The starting design is a 79-residue helical minibinder, and its target is a putative phage tail assembly chaperone from Vibrio.

Target: MKNEVAMKSEQAMAFIKTLQGEKSATVPLIVNGQVVHAGMGFKVSLTDYNNYINAMQGNKATLTAVTKDFLTRTVVSDDKALLVEVLKVPGLMDYIVGELLPQVAPDVKATLD

Starting design: SRYSRQAAQNFQNFAPVVLRELAQAGVSDDDRAWVESQLDRFIRDGDEDAAERVFRFLEDNGLGLLARLLKFHVRKLAQ

Folding the sequences together gives this model.
Amino acid sequence: MKNEVAMKSEQAMAFIKTLQGEKSATVPLIVNGQVVHAGMGFKVSLTDYNNYINAMQGNKATLTAVTKDFLTRTVVSDDKALLVEVLKVPGLMDYIVGELLPQVAPDVKATLD
Amino acid sequence: SRYSRQAAQNFQNFAPVVLRELAQAGVSDDDRAWVESQLDRFIRDGDEDAAERVFRFLEDNGLGLLARLLKFHVRKLAQ
Repeated sequence: MKNEVAMKSEQAMAFIKTLQGEKSATVPLIVNGQVVHAGMGFKVSLTDYNNYINAMQGNKATLTAVTKDFLTRTVVSDDKALLVEVLKVPGLMDYIVGELLPQVAPDVKATLD
Repeated sequence: SRYSRQAAQNFQNFAPVVLRELAQAGVSDDDRAWVESQLDRFIRDGDEDAAERVFRFLEDNGLGLLARLLKFHVRKLAQ
């Protein structure tokens, strides 16, 4: 029965609250067999995430520019200088965003209406 | 849930971005039509193999960023 696996209302509220707020993520960077960074740090607010999702759907800037802006806004200060240089290397932006987004947006499964 | 519906809306809004990026990259009309057909199969029928074929196509054509973003949007549409 579907109801047997559902949280009680109070538990559900508490659980959802643990998912709110700024999300921390780490992206390890191993390039040509060298560990460049064990875990490049990112902190992503709901506003940061929503702005990125909306901006990629618009036509005001290229997808690359929008993604670079998102990454530079969300990287932790200690790793920002490295990120700027990393983004000049072909393919590393693609890798970083691909590892980052799943860490900051929860997996959701739902029955279609 | 509203979250699942938001993910579906985000994917529907992102599909035109895929077609736009393909056009800007000079992908042929025939290949763009094929990509659109595959995305429609995924949207309407839940054909996950169609989505995977698009990921491969994008990577093969040097559109890795777009492939990663599409993969993220497809993943948000739980089945």

The binder leans on the target with two helices. From helix 4, Leu65, Arg68, Leu69 and Phe72 cover a largely nonpolar surface that includes the target's Tyr49, Tyr52, Met56, Leu63 and Leu101. From helix 1, Phe14, Val17, Arg20 and Glu21 meet the target's stretch from Met56 to Leu63.

All structures and binding effects here are calculated, and none has been measured. Each step alters the best design so far, called the parent sequence.

## Step 1: L65M, R68N, F72M

All three changes fall in helix 4. The binder's Leu65 touches the target's Leu63, Thr67 and Asp94, Arg68 lies along Asp94 and Gly98, and Phe72 sits among Tyr49, Leu101, Pro102 and Ala105.

Predicted binding is far weaker, so the parent sequence stays. No reliable pose emerges, perhaps because flexible methionines and a short asparagine fill this surface poorly.

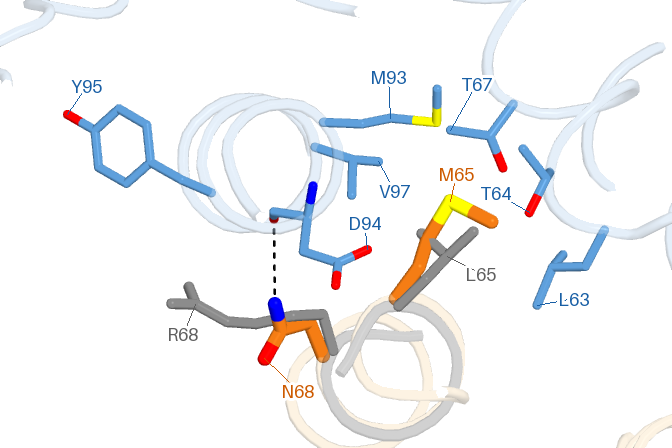
L65M and R68N near the target's Leu63, Thr67 and Asp94, with old side chains gray, new ones orange and target residues blue. Here and below, any dashes link polar atoms that lie close in one sampled model; the description keeps to bonds found in a majority of the models.

## Step 2: N10P, F57Y

The binder's Asn10, in helix 1, grazes the target's Gln57. Its Phe57, in helix 3, makes no lasting contact.

Computed binding goes up, and both changes enter the parent sequence. Neither new residue holds the target, but the binder's Arg20 adds a hydrogen bond to the Met56 backbone, while its Tyr3 leaves the target's Val108. A subtle repositioning of helix 1 may be responsible.

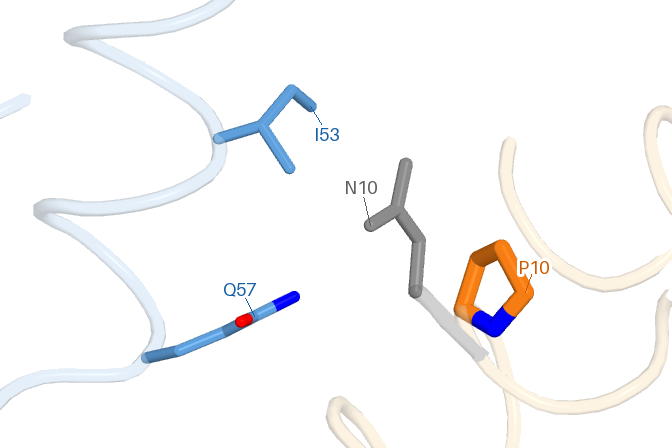
N10P beside the target's Ile53 and Gln57.

## Step 3: F14Y, E21R, L65F

The binder's Phe14 rests on the target's Met56, and Glu21 and Leu65 both meet Leu63.

This variant is predicted to bind much worse and is dropped. It has no dependable pose. A hydroxyl on a packing ring, a reversed charge or extra bulk at position 65 could each be the cause.

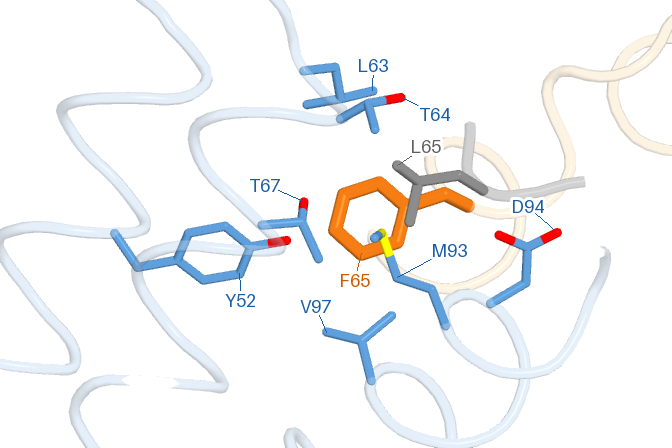
L65F, laid onto the earlier design's pose, near the target's Leu63, Thr67 and Asp94.

## Step 4: N13D, E21K

In helix 1, Asn13 brushes the target's Gln57 and Glu21 lies against its Leu63.

The calculation strongly disfavors the pair, and it is set aside. Asp13 makes no stable contact. Lys21 hydrogen-bonds to the target's Gly58 backbone, while the binder's Arg20 trades its Met56 and Gly58 bonds for one to Gln57. The two positive side chains may compete for backbone oxygens, and a new bond from the binder's Gln24 to the target's Asn59 does not compensate.

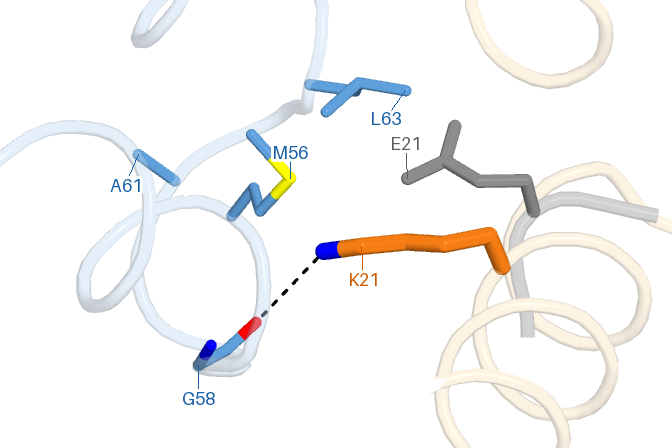
E21K near the target's Met56, Gly58 and Leu63.

## Step 5: F14A, L66H, R68G

The binder's Phe14 covers the target's Met56, Leu66 touches Leu63, and Arg68 runs along Asp94 and Gly98.

Computed binding falls sharply, leaving the parent sequence in place. The complex cannot be modelled with confidence. Alanine and glycine remove packing surface and histidine is more polar than leucine, so several losses probably add up.

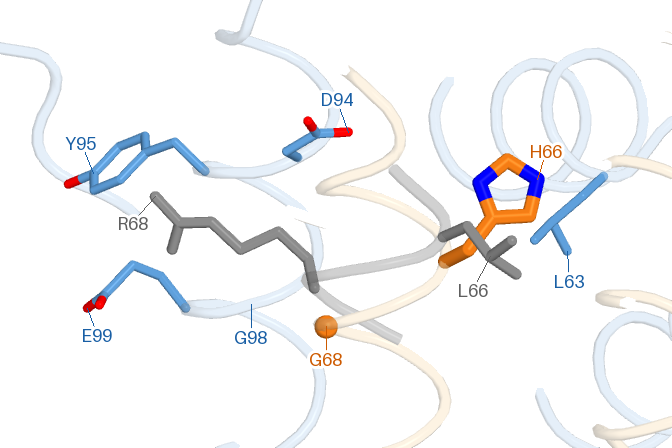
R68G and L66H near the target's Leu63, Asp94 and Gly98.

## Step 6: V17F, E21D, R68Y

Here the binder's Val17 sits against the target's Gln57, Glu21 against Leu63, and Arg68 against Asp94 and Gly98.

The result is expected to be a far weaker binder and is discarded. With no trustworthy pose, one can only suggest that the new rings crowd the interface or that aspartate is too short to reach the target's Leu63.

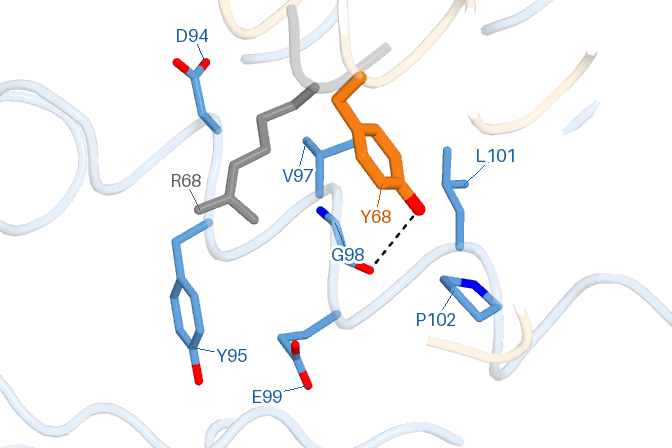
R68Y near the target's Asp94, Gly98 and Leu101.

## Step 7: A7K, H73F, L77A

The binder's His73, in helix 4, only skims the target's Ile53 and Met56. Ala7 and Leu77 have no regular partners.

The design is predicted to bind better and becomes the parent sequence. Phe73 settles onto both Ile53 and Met56, although the binder's Arg68 slips off the target's Gly98. Lys7 and Ala77 make no steady contact, so a nonpolar ring on a nonpolar patch is the likeliest explanation, though it is not tested alone.

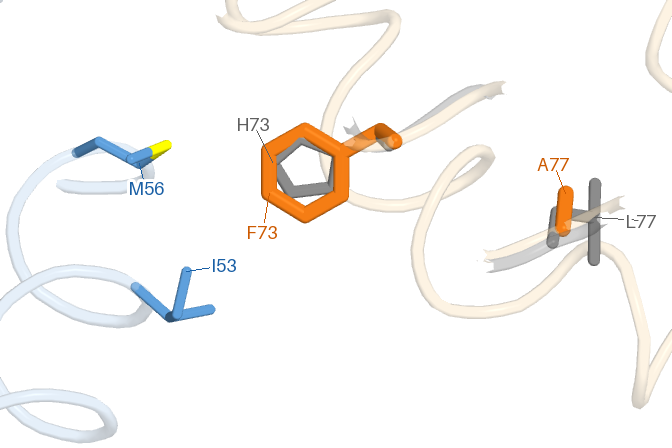
H73F and L77A with the target's Ile53 and Met56.

## Step 8: R20E, L69I, K76R

The binder's Arg20 hydrogen-bonds to the target's backbone at Met56 and Gly58, as Lys76 does at Pro106. Leu69 nestles among Tyr52, Met56 and Leu63.

Predicted binding is weaker, and nothing is kept. Arg76 preserves its bond, but Glu20, which cannot donate to backbone oxygens, loses contact. Ile69 no longer reaches the target's Tyr52, and the binder's Phe73 leaves Met56. Any of these losses could contribute.

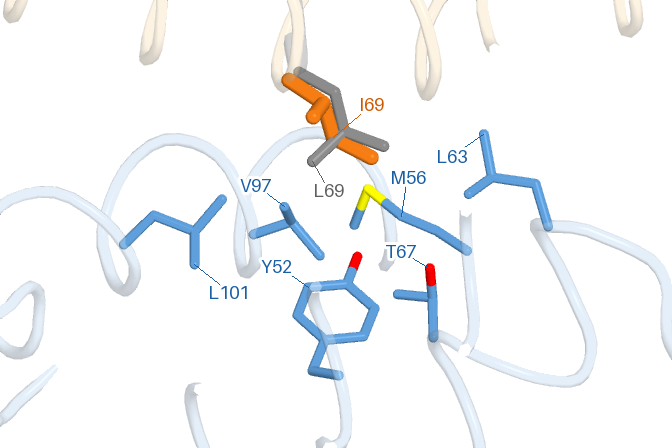
L69I among the target's Tyr52, Met56 and Leu63.

## Step 9: L66A, F73L

The binder's Leu66 now has only a light touch on the target's Leu63, while Phe73 covers Ile53 and Met56.

Computed binding goes down, so the parent sequence stands. Ala66 grazes Leu63 much as before, but Leu73 loses the patch. Being nonpolar seems insufficient at position 73, where the ring's reach probably matters.

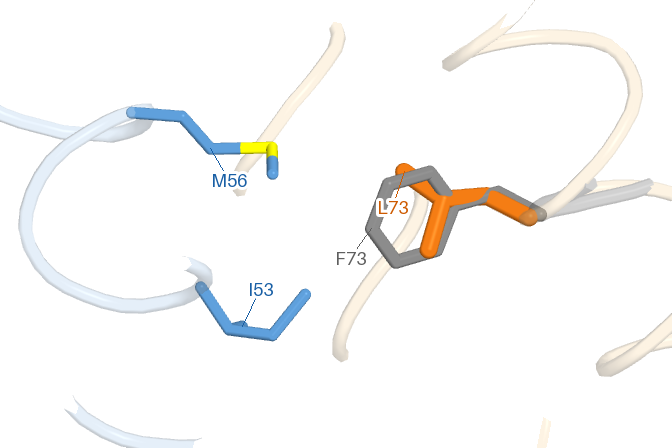
F73L with the target's Ile53 and Met56.

## Step 10: Y3F, S4P

The binder's Tyr3 and Ser4 lie in its opening loop, and neither holds the target in the parent sequence.

Predicted binding is about the same, and the changes are not adopted. Phe3 and Pro4 also stay clear of the target, which likely explains the indifference.

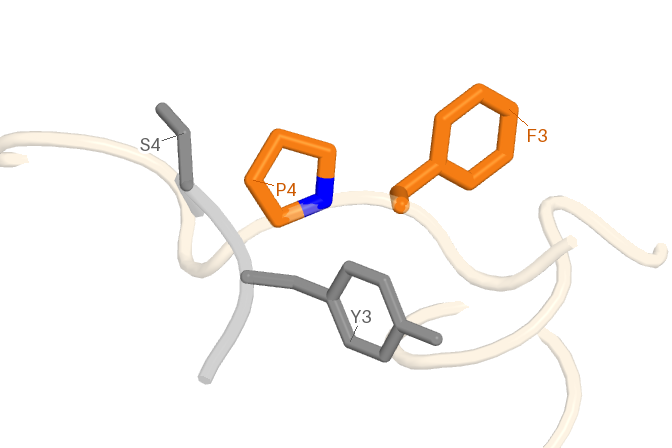
Y3F and S4P, with the old binder laid onto the new pose and no target residue close enough to draw.

## Step 11: Q6S, K76M, A78M

The binder's Lys76, late in helix 4, hydrogen-bonds to the target's Pro106 backbone. Gln6 and Ala78 make no sustained contact.

The calculation favors this set, and all three changes are carried forward. Met76 gives up the bond and just brushes the target's Tyr49, while Ser6 and Met78 stay free. Elsewhere, the binder's Leu66, Arg68 and Arg75 gain packing against the target's Leu63, Gly98 and Pro102, respectively. Helix 4 may seat more snugly, though the responsible change is unclear.

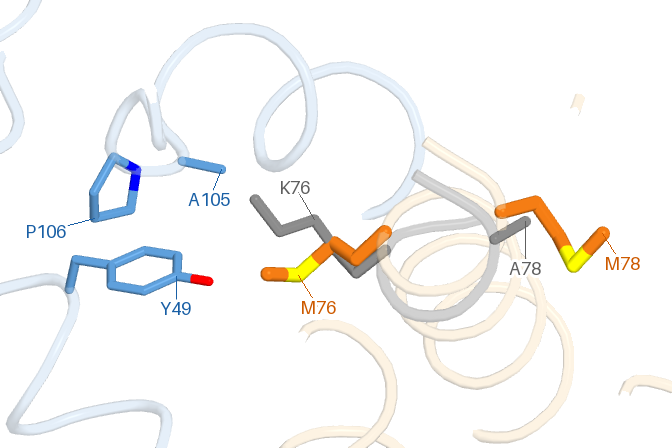
K76M and A78M near the target's Tyr49, Ala105 and Pro106.

## Step 12: N13H, L65A, F73Y

The binder's Asn13 skims the target's Gln57, and Phe73 covers Ile53 and Met56. Leu65 fits among Leu63, Thr67, Asp94 and now Val97.

Predicted binding is much weaker, and the variant is rejected. No convincing pose is found. Alanine would leave a gap at position 65, and tyrosine may bring a hydroxyl too near the nonpolar patch.

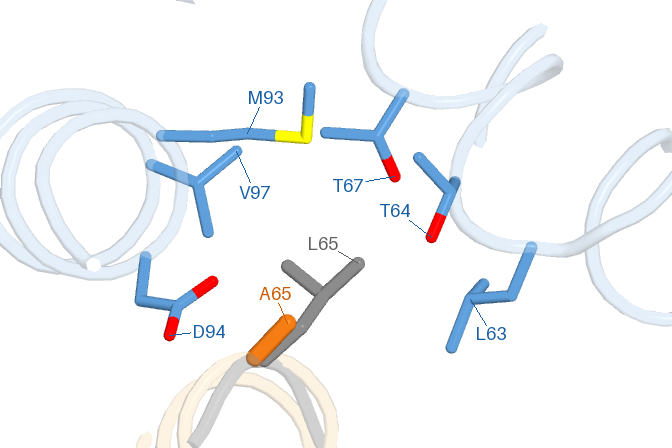
L65A, laid onto the earlier design's pose, near the target's Leu63, Thr67 and Val97.

## Step 13: L65D, L66Y, R75L

The binder's Leu65 and Leu66 share the target's Leu63, and Arg75 lies against Pro102. The Leu65 backbone also hydrogen-bonds to the target's Asp94.

This design is expected to be a much weaker binder and goes no further. Its placement is uncertain. Asp65 is a natural suspect, since it would put a negative charge in a largely nonpolar site beside the target's Asp94.

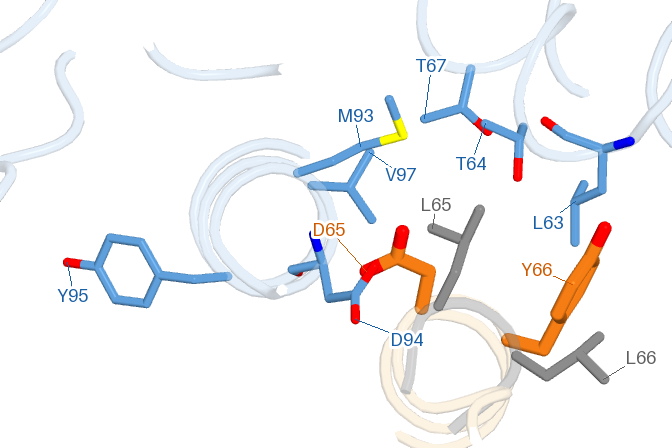
L65D and L66Y, laid onto the earlier design's pose, near the target's Leu63, Asp94 and Val97.

## Step 14: A15S, E52R

Neither the binder's Ala15, in helix 1, nor its Glu52, in helix 3, engages the target.

Computed binding hardly moves, and the parent sequence is retained. Both new residues remain off the interface, so even a charge reversal appears to matter little here. The binder's Leu65 loses touch with the target's Val97 at no evident cost.

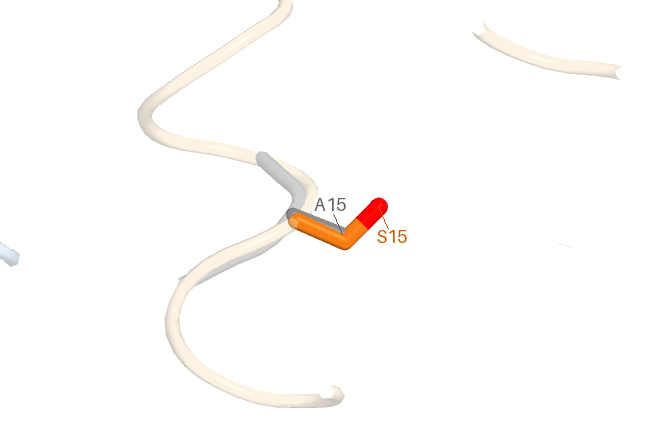
A15S, with no target residue close enough to draw.

## Step 15: V17Y, F72V

The binder's Val17 meets the target's Gln57, and Phe72 spans Tyr49, Leu101, Pro102 and Ala105.

The pair is heavily disfavored by the calculation and is dropped. The model finds no secure pose. Valine probably cannot fill the ring's space, while tyrosine may be too large at position 17, as phenylalanine may be in step 6.

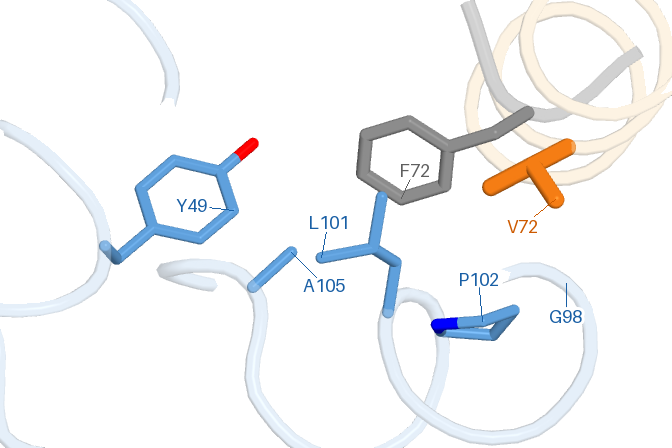
F72V among the target's Tyr49, Leu101, Pro102 and Ala105.

## Step 16: R20L, E21K, F73V

The binder's Arg20 bonds to the target's Met56 and Gly58 backbone, Glu21 touches Leu63, and Phe73 rests on Ile53 and Met56.

Computed binding drops steeply, so the parent sequence holds. Lys21 takes over the backbone bonds, Leu20 merely grazes the target, and Val73 loses contact. The binder's Arg68 and Arg75 also leave the target's Gly98 and Pro102. Replacing hydrogen bonds apparently cannot make up for lost packing.

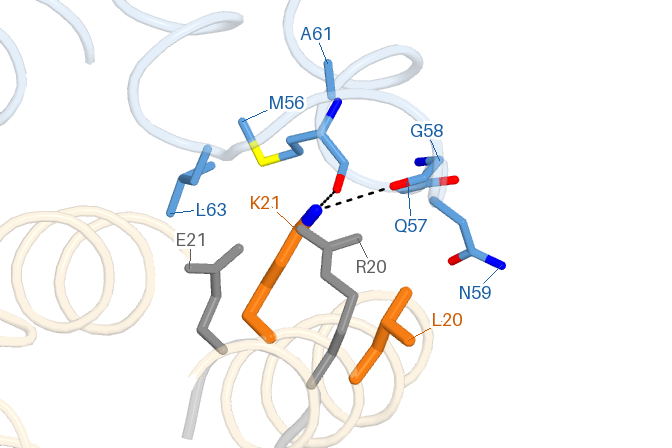
R20L and E21K near the target's Met56, Gly58 and Leu63.

## Step 17: Q24A, R68G, F73H

The binder's Gln24 has no steady partner. Arg68 lies along the target's Asp94 and Gly98, and Phe73 on Ile53 and Met56.

The variant is predicted to bind worse and is not kept. Ala24 and Gly68 hold nothing, and His73 only skims its patch, as it did originally. The binder's Leu69 also loses the target's Tyr52, although Met76 gains Ala105. Thinner packing along helix 4 is the probable cause.

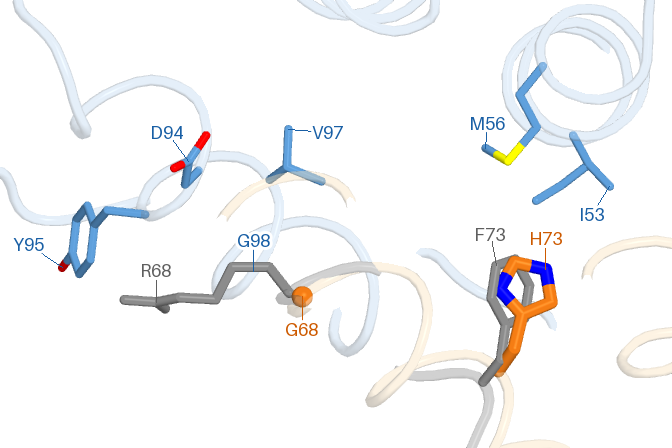
F73H and R68G near the target's Ile53, Met56, Asp94 and Gly98.

## Step 18: N13K, E21A, L69M

The binder's Asn13 brushes the target's Gln57, and Glu21 meets Leu63. Leu69 sits among Tyr52, Met56, Leu63 and Val97.

Predicted binding weakens greatly, and the changes are discarded. Lys13 gains packing against Gln57, but Ala21 loses contact, Met69 exchanges Leu63 and Val97 for Leu101, and the binder's Arg20 loses its Met56 bond. Uncovering the target's Leu63 from two sides may be especially costly.

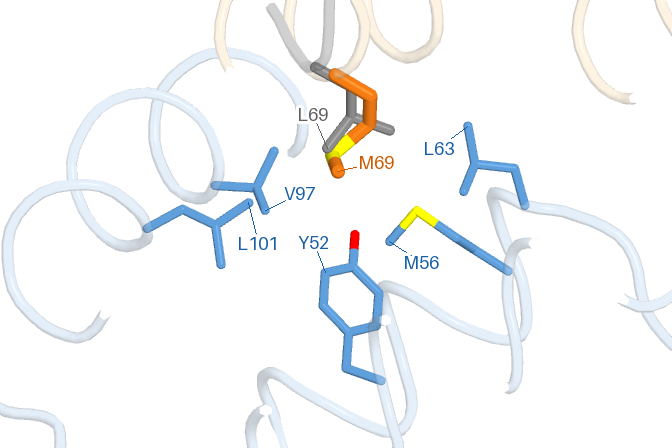
L69M among the target's Tyr52, Met56, Leu63 and Leu101.

## Step 19: N13Q, V17I, R68M

The binder's Asn13 grazes the target's Gln57, Val17 rests against it, and Arg68 follows Asp94 and Gly98.

Predicted binding is essentially unchanged, so the parent sequence remains. Gln13 hydrogen-bonds to Gln57, Ile17 also reaches Met56, and Met68 keeps the arginine's partners, suggesting that length matters more than charge there. The gains may be offset as the binder's Leu65 and Leu66 lose packing against the target's Asp94 and Leu63.

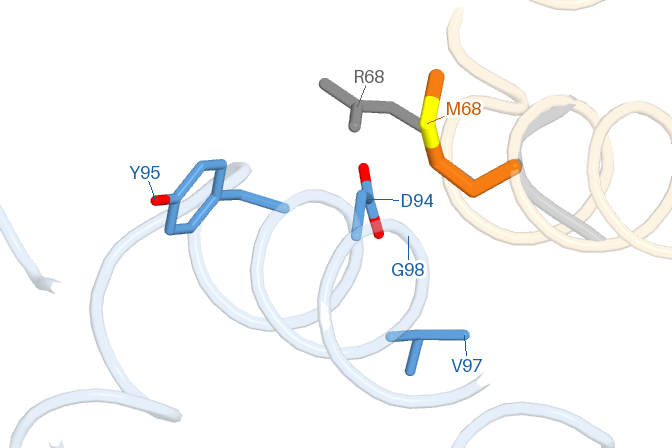
R68M beside the target's Asp94 and Gly98.

## The final design

The best design is the one from step 11, carrying Q6S, A7K, N10P, F57Y, H73F, K76M, L77A and A78M. It has a confidently modelled interface and is expected to be a much stronger binder than the starting design.

Final design: SRYSRSKAQPFQNFAPVVLRELAQAGVSDDDRAWVESQLDRFIRDGDEDAAERVFRYLEDNGLGLLARLLKFFVRMAMQ

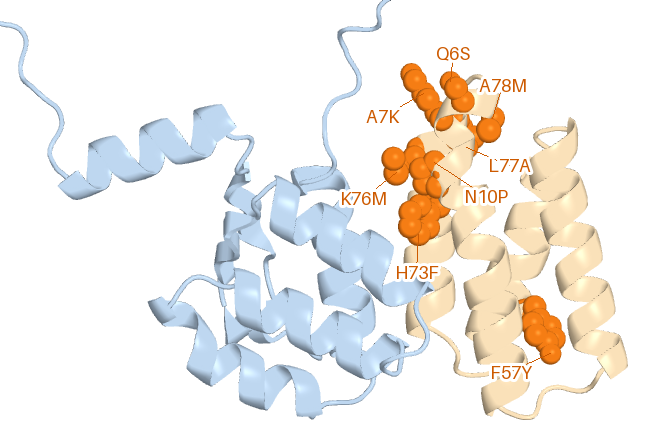
The whole final complex, with the target pale blue, the binder pale orange and side chains that differ from the start as orange spheres.

Because changes come in groups, preferences at single positions are inferences. The predictions favor a well-filled nonpolar face on binder helix 4: leucines at 65 and 69 around the target's Leu63 and Val97, phenylalanine at 72 between Tyr49 and Leu101, and phenylalanine at 73 over Ile53 and Met56. Position 68 suits a long side chain, either arginine or methionine.

On binder helix 1, they favor Phe14 against the target's Met56, valine or isoleucine at 17, Arg20 bonding to the backbone at Met56 and Gly58, and Glu21 beside Leu63. The calculations disfavor designs that shrink the helix 4 anchors or make them polar, put an aromatic ring at 17, or replace Arg20 or Glu21.